Biochemist: The target is the sulfurtransferase complex subunit TusD.

Target sequence: MKISVVVQGSPYSQCCASALAYTEAALESGHEISRVFFHQDGVLVANHFSSPPQDEPDIGKMWSELAEKHELELVVCITSASRRGILDEAESNRNDSKSYNLAANFIVGGLGLLMDAVLESDRAITFGG

Starting minibinder: GIEITEIIVSSEKELRSVVSALIKLAVYLARKKGDKVKIVKEYNPKIGSVKFVISPNYAVGYRKNKVFFISMDN

In silico complex, binder last:
């Protein structure tokens, strides 16, 4: 089964952690993940400046590592990201910013990338919202 | 939030009717929201799909007997 995943809750919410657990379990069960699309506060997962206390799980790092292990495409919504100060180099330049903070293994994208994922998937599942 | 609506159709005639109706709905909703409507159509030959991005908030797409409408409210 090929699955698209949508995450709308922040990395500090149970829904983001649930989405991570679901995605990992689906991959280990032999399913394919088309994309994981982060919307609204979910985009905060991709802030590479985030540094949780050492004794707390680093949800963003866990997503990045899962993506690297399975070659997952992690997409943050361009509008949600820009509104929340999450920029890649291209968006930084477009906004006249002097730096960017998009974490490794994440890319910025829009509704077109979400529709692409949905069109190639057998199922889409949304966490949060 | 994001809403993904899936409609299963049983014929090419039904497909054309549903897609046309959803594009009209998406244009109406985009204009009501104050979006600039710019319909970008793309065919993906790898999976045989057609995608219409109507605005940053609304898209319509289809593949085989499935039609999708996505609304994204930021």
């Amino acid at each position: 089964m090929k699955i698209s995943v949508v995450v709308q809750g922040s990395p500090y919410s149970q829904c983001c952690a649930s989405a991570l657990a679901y995605t990992e379990a689906a991959l280990e069960s032999g399913h394919e993940i088309s994309r994981v699309f982060f919307h609204q506060d979910g985009v905060l997962v991709a802030n590479h400046f985030s540094s949780p206390p050492q004794d707390e799980p680093d949800i963003g790092k866990m997503w990045s590592e899962l993506a690297e292990k399975h070659e997952l495409e992690l997409v943050v919504c361009i509008t949600s990201a820009s509104r929340r100060g999450i920029l890649d180099e291209a968006e930084s330049n477009r906004n006249d910013s002097k730096s960017y903070n998009l974490a490794a293994n994440f890319i910025v994208g829009g509704l077109g990338l979400l529709m692409d994922a949905v069109l190639e998937s057998d199922r889409a599942i949304t966490f949060g919202g | 939030g994001i809403e993904i609506t899936e409609i299963i159709v049983s014929s090419e005639k039904e497909l054309r009717s549903v897609v046309s109706a959803l594009i009209k709905l998406a244009v109406y909703l985009a204009r009501k929201k104050g979006d600039k409507v710019k319909i970008v159509k793309e065919y993906n030959p790898k999976i045989g799909s057609v995608k219409f991005v109507i605005s940053p908030n609304y898209a319509v797409g289809y593949r085989k007997n499935k039609v999708f409408f996505i609304s994204m409210d930021n």

All structures and binding outcomes here are computed, and none has been measured.

What does Asn57Glu do to the binder?

Structural biologist: It ranks better and becomes the best design so far. Either loop residue only grazes target Leu111, and binder Glu42 now sits near the like-charged target Asp116, so the contacts don't explain the gain.

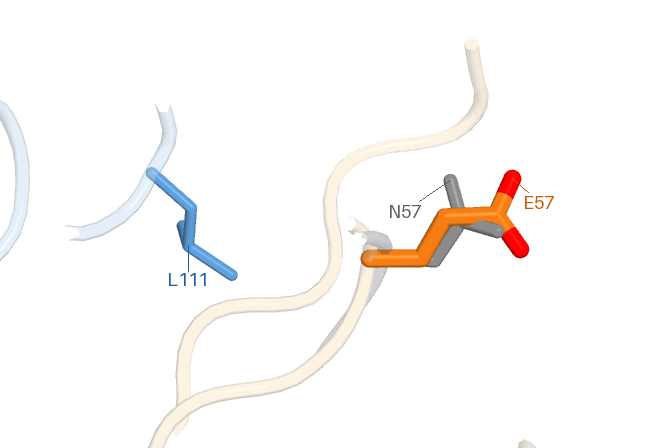
Asn57Glu beside target Leu111, with the old side chain gray, the new one orange and target residues blue. These views use one predicted model apiece and draw its polar contacts as dashes; the description keeps to bonds found in a majority of the models.

Biochemist: Taking the best design so far as parent and comparison each time, what about Ile2Asp with Val60Glu?

Structural biologist: That mutant is far less likely to bind, by the model, and has no reliable placement. Ile2 lay against target Phe37, His39 and Leu114, while Val60 only brushed target Met115. Burying a charge at position 2 is probably costly, though the changes aren't separated.

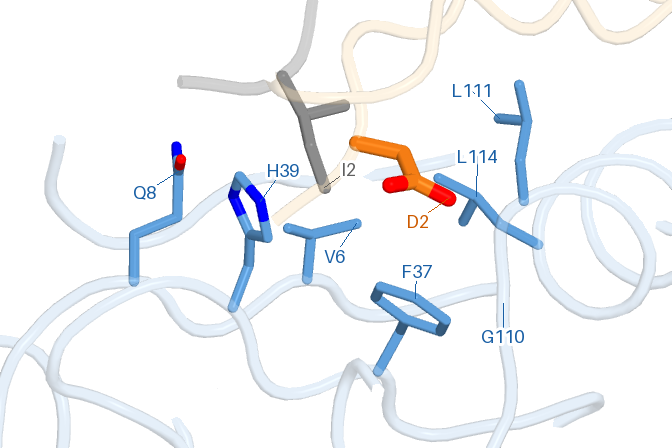
Ile2Asp overlaid on the earlier pose, near target Phe37, His39 and Leu114.

Biochemist: And Lys51Arg, Pro56Ser, Phe68Leu and Asp73Glu together?

Structural biologist: They rank far worse. Arg51 keeps the salt bridge to target Asp116, and Leu68 keeps the ring's partners. Binder Ile47 and Arg63 lose their hold on target Leu119, which may matter, but new hydrogen bonds form elsewhere and no single change can be blamed.

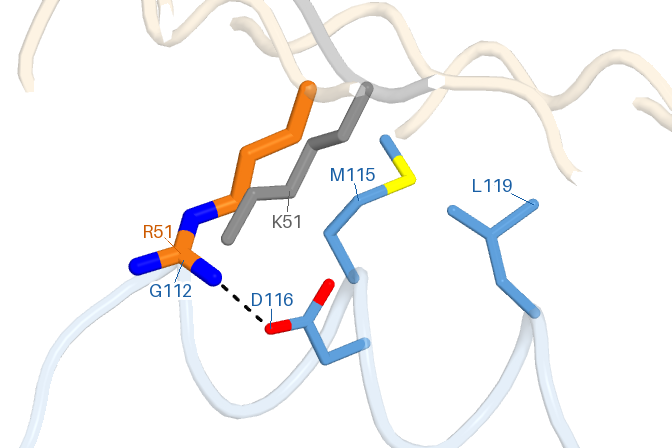
Lys51Arg with target Gly112, Met115, Asp116 and Leu119.

Biochemist: How does Ile2Leu fare alone?

Structural biologist: It is predicted to be harmful. Leucine touches target Val6 and Leu114 but gives up Phe37, His39 and the backbone hydrogen bond to Gln8. The two side chains are equal in size, so branching seems to matter in this pocket.

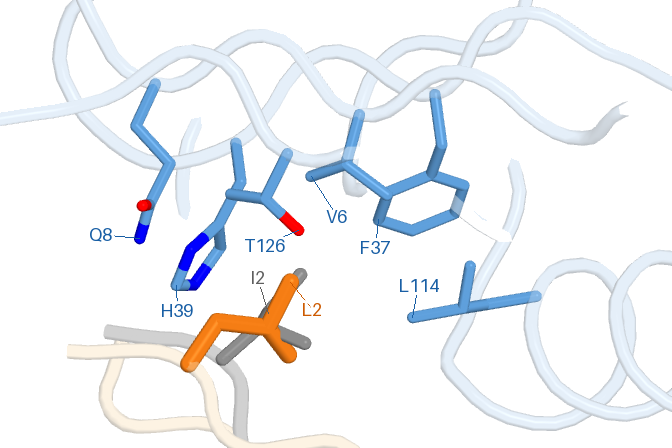
Ile2Leu among target Val6, Gln8, Phe37, His39 and Leu114.

Biochemist: What about Ala59Val with Met72Gln?

Structural biologist: The pair ranks worse. Val59 adds contact with target Met115, while Gln72 hydrogen-bonds to target His39 but leaves Phe37 and Cys77. A polar amide may be a poor substitute for methionine against those nonpolar side chains.

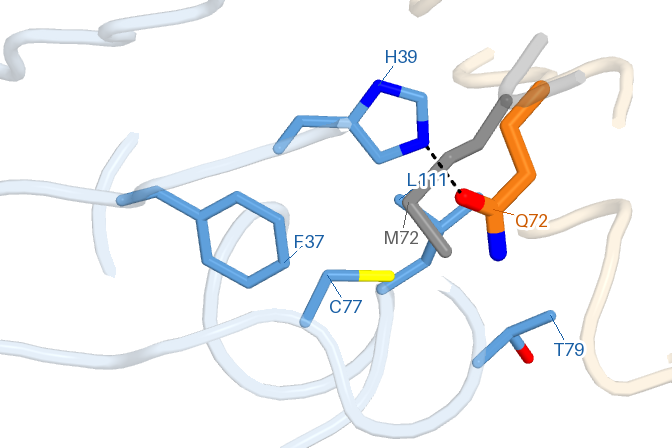
Met72Gln with target Phe37, His39, Cys77 and Leu111.

Biochemist: And Phe68Tyr?

Structural biologist: It is predicted to be harmless, but brings no gain and isn't kept. Both rings rest on Met115, Val118 and Leu119 of a target helix, which apparently leaves room for the hydroxyl.

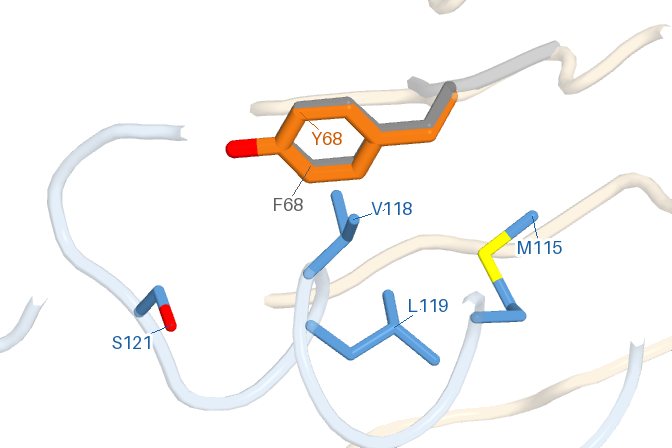
Phe68Tyr against target Met115, Val118 and Leu119.

Biochemist: What happens with Ile70Val?

Structural biologist: Binding becomes far less likely, by the model. From its strand, Ile70 spans target Leu111, Leu114, Met115 and Val118. Valine, one carbon smaller, no longer reaches Val118, probably leaving a gap in the hydrophobic center of the interface.

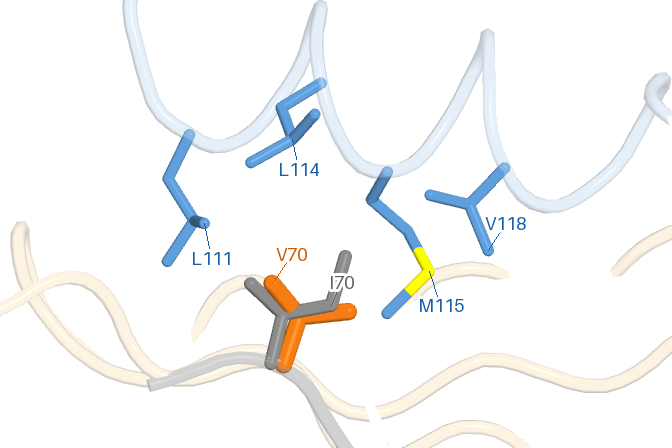
Ile70Val with target Leu111, Leu114, Met115 and Val118.

Biochemist: How about Ser20Pro, Phe52Glu, Glu57Asn and Phe68Tyr?

Structural biologist: This mutant ranks about the same and isn't carried forward. Binder positions 20 and 52 make no lasting contact with the target, 57 hardly any, and Tyr68 preserves the ring's packing, consistent with the unchanged outcome.

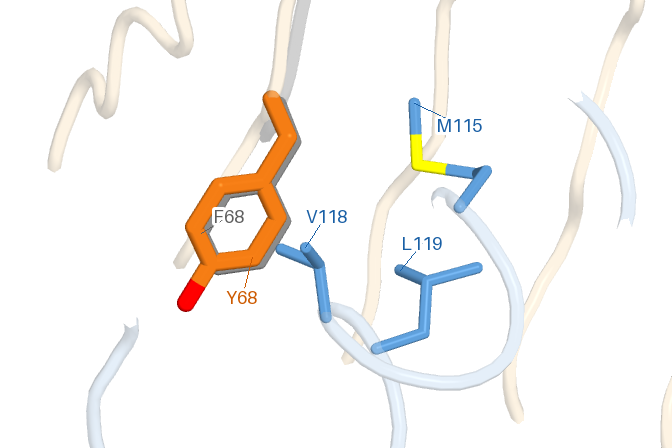
Phe68Tyr beside target Met115, Val118 and Leu119.

Biochemist: And Tyr58Phe with Met72Phe?

Structural biologist: Together they are predicted to be harmful. Position 58 stays peripheral. Phe72 trades target Cys77 for Leu114, and binder Asn74 loses target Thr79. A rigid ring may fit here less well than flexible methionine.

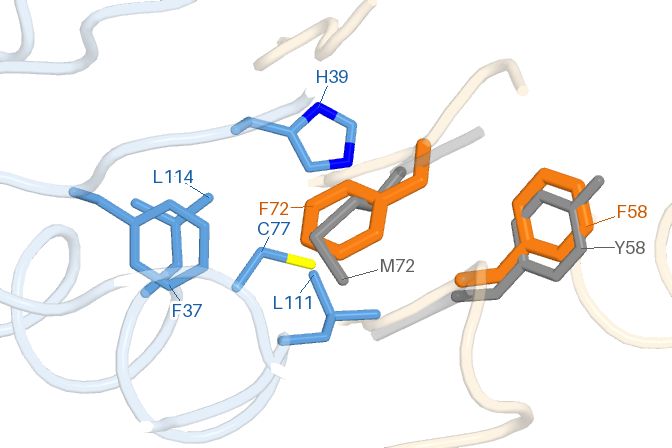
Met72Phe and Tyr58Phe near target Phe37, His39, Cys77, Leu111 and Leu114.

Biochemist: What do Gly1Ser, Lys51Asp, Ser55Phe and Ile70Leu do?

Structural biologist: They rank far worse, with no dependable bound arrangement. Lys51 paired with target Asp116, so aspartate there would plausibly be repelled. Reshaping the central Ile70 could add to the damage.

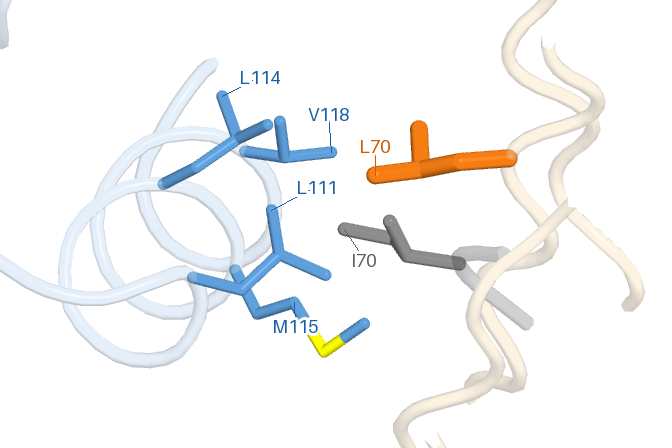
Ile70Leu with target Leu111, Leu114, Met115 and Val118.

Biochemist: What about Ile2Leu, Ile47Thr, Glu57Asn and Met72Gln?

Structural biologist: By the model, that mutant is less likely to bind. Leu2 and Gln72 both lose target Phe37, and Thr47 gives up the loop's packing against target Leu119 and Glu120. Thinner hydrophobic contact is a likely cause.

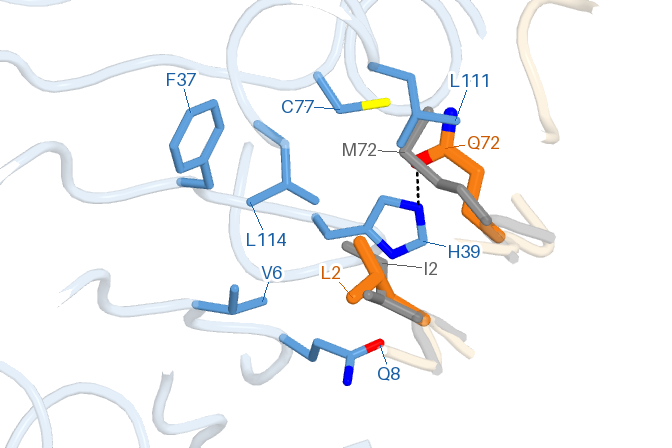
Ile2Leu and Met72Gln around target Phe37, His39, Cys77 and Leu114.

Biochemist: And Pro56Lys?

Structural biologist: It ranks worse. Both residues merely skim target Leu111, so the contacts offer no explanation. Proline's rigidity might help shape this binder loop.

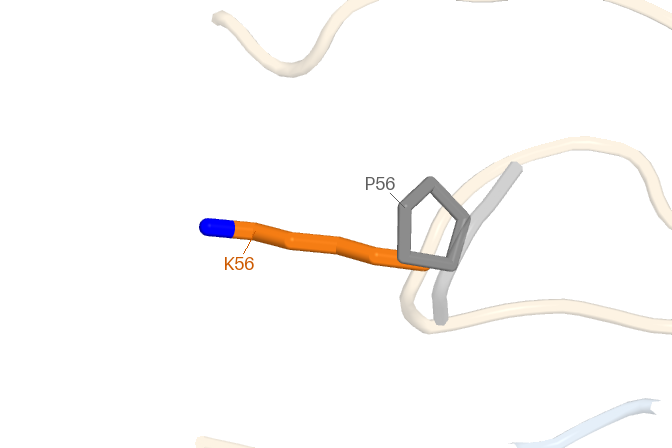
Pro56Lys, with no target residue near enough to draw.

Biochemist: How do Ser49Asn, Ala59Arg, Ile70Leu and Met72Glu fare?

Structural biologist: They are predicted to be very harmful, and no convincing complex emerges. Ala59, Ile70 and Met72 all leaned on target Leu111, so two charged side chains would presumably land on a hydrophobic surface.

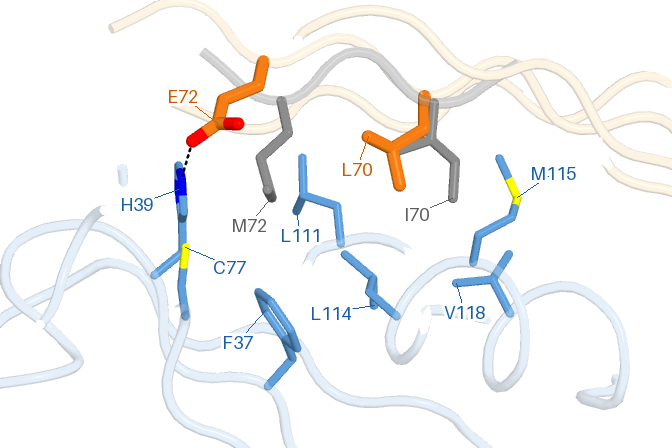
Ile70Leu and Met72Glu near target Phe37, Cys77, Leu111 and Val118.

Biochemist: What about Ser49Ala with Asn74Asp?

Structural biologist: This pair is more likely to bind, by the model, and both changes are kept. Ala49 touches target Leu119 as serine did. At the binder's tail, Asn74 rested on target Thr79, whereas Asp74 forms salt bridges with target Arg83 and Arg84 and a hydrogen bond to Ser80. That charge pairing is a plausible reason, although neither change appears alone.

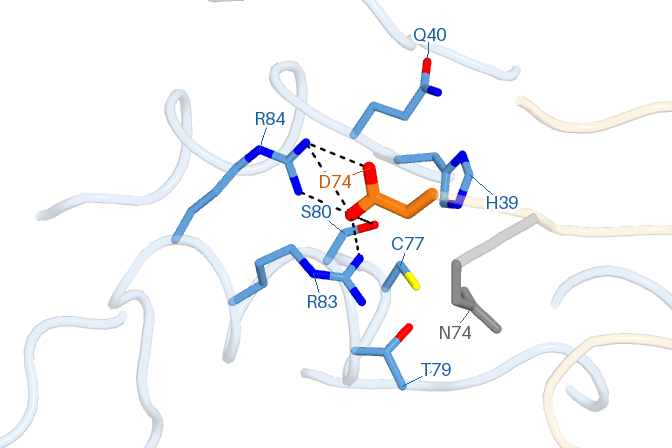
Asn74Asp with target Thr79, Ser80, Arg83 and Arg84.

Biochemist: And Val53Leu with Ala59His?

Structural biologist: They rank worse. Leu53 loses a faint contact with target Gly112. His59 reaches target Met115 and hydrogen-bonds to the Gly112 backbone, but binder Met72 slips off target Phe37. Extra bulk may disturb the neighboring packing.

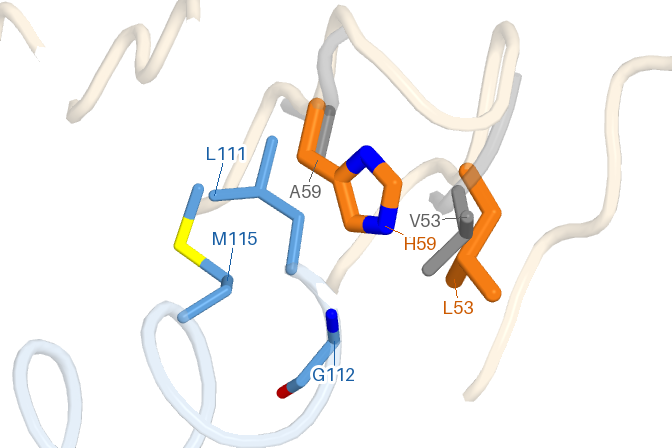
Ala59His and Val53Leu beside target Leu111, Gly112 and Met115.

Biochemist: What comes of Glu57Lys, Gly61Leu, Arg63Lys and Asp74Phe?

Structural biologist: The mutant ranks far worse and cannot be placed with confidence. Phe74 cannot form aspartate's salt bridges, Lys63 may miss arginine's hydrogen bond to the backbone of target Leu119, and Leu61 could crowd the target helix. Any of these might contribute.

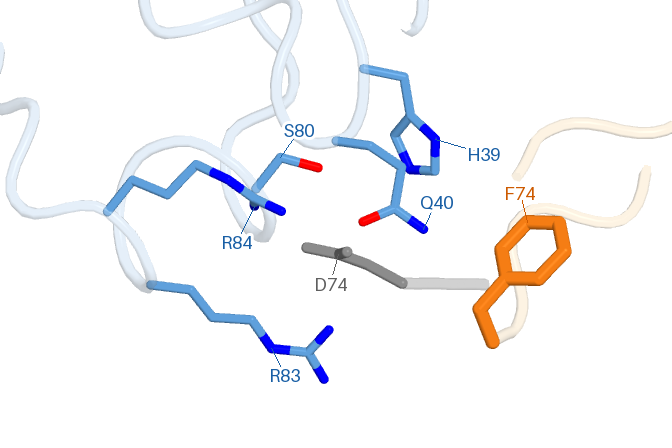
Asp74Phe with target Gln40, Ser80, Arg83 and Arg84.

Biochemist: How about Ser10Lys, Gly48Lys, Glu57Asn and Phe68Tyr?

Structural biologist: The set is predicted to be helpful and becomes the best design so far. Neither lysine steadily touches the target, Asn57 remains marginal, and Tyr68, neutral alone earlier, keeps the same partners. Binder Asp73 regains a backbone hydrogen bond to target Gln40, while Met72 loses target Cys77. These contacts don't clearly account for the gain.

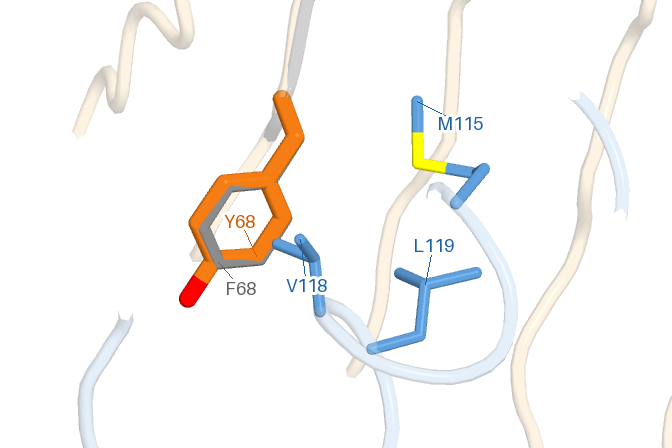
Phe68Tyr with target Met115, Val118 and Leu119.

Biochemist: And Ala59Tyr with Tyr68Trp?

Structural biologist: Binding is less likely, by the model. Tyr59 gains target Gly112 and Met115, but Trp68 loses target Leu119, binder Ile4 leaves target Val118, and Lys51 loses its hydrogen bond to target Gly112. The larger rings may push their neighbors out of place.

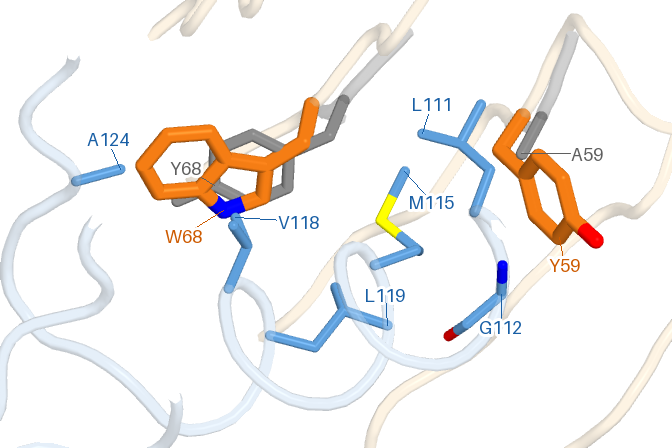
Tyr68Trp and Ala59Tyr along target Leu111, Gly112, Met115, Val118 and Leu119.

Biochemist: What about Ala49Gln, Val50Ile, Pro56Leu and Met72Gln?

Structural biologist: They rank far worse, leaving no trustworthy pose to inspect. Ala49 sat against target Leu119, and Met72 against target His39 and Leu111. Glutamines may suit those spots poorly, but the four changes can't be disentangled.

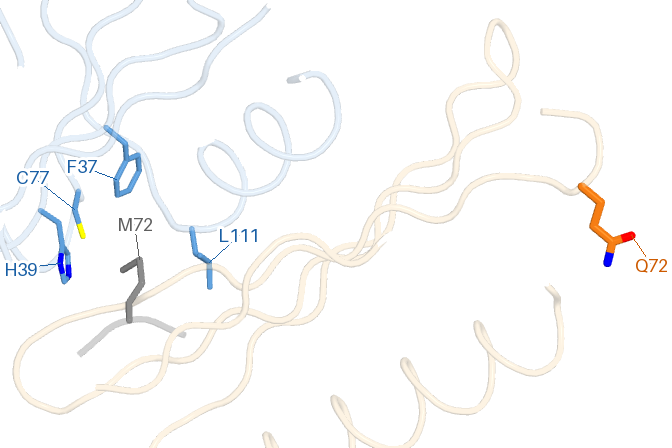
Met72Gln overlaid on the earlier pose, near target Phe37, His39, Cys77 and Leu111.

Biochemist: Which design is best overall?

Structural biologist: The one carrying Ser10Lys, Gly48Lys, Ser49Ala, Phe68Tyr and Asn74Asp, with position 57 back to asparagine. It ranks far better than the start, and its interface is confidently predicted.

Final sequence: GIEITEIIVKSEKELRSVVSALIKLAVYLARKKGDKVKIVKEYNPKIKAVKFVISPNYAVGYRKNKVYFISMDD

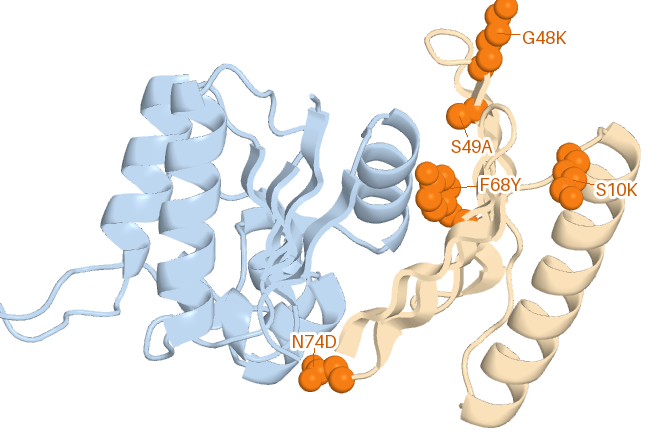
The final complex, with the target pale blue, the binder pale orange and side chains that differ from the start as orange spheres.

Biochemist: So what does this target want from a binder?

Structural biologist: The predictions favor closely fitted hydrophobic strands against the target helix from Leu111 to Leu119. On the binder, that means isoleucine at 70, phenylalanine or tyrosine at 68, and a small alanine at 59, supported by Ile4, Ile47 and Arg63. Binder Ile2 and Met72 suit the adjoining target patch around Phe37 and His39. Around that core, they favor complementary charges: Lys51 facing target Asp116, and Asp74 facing target Arg83 and Arg84.

Single changes argue against shortening Ile70, rebranching Ile2 or replacing Pro56 with lysine. Combined changes suggest, less directly, avoiding charges in the hydrophobic patch, bulk at 59, polar or aromatic replacements for Met72, and the loss of either charge pairing.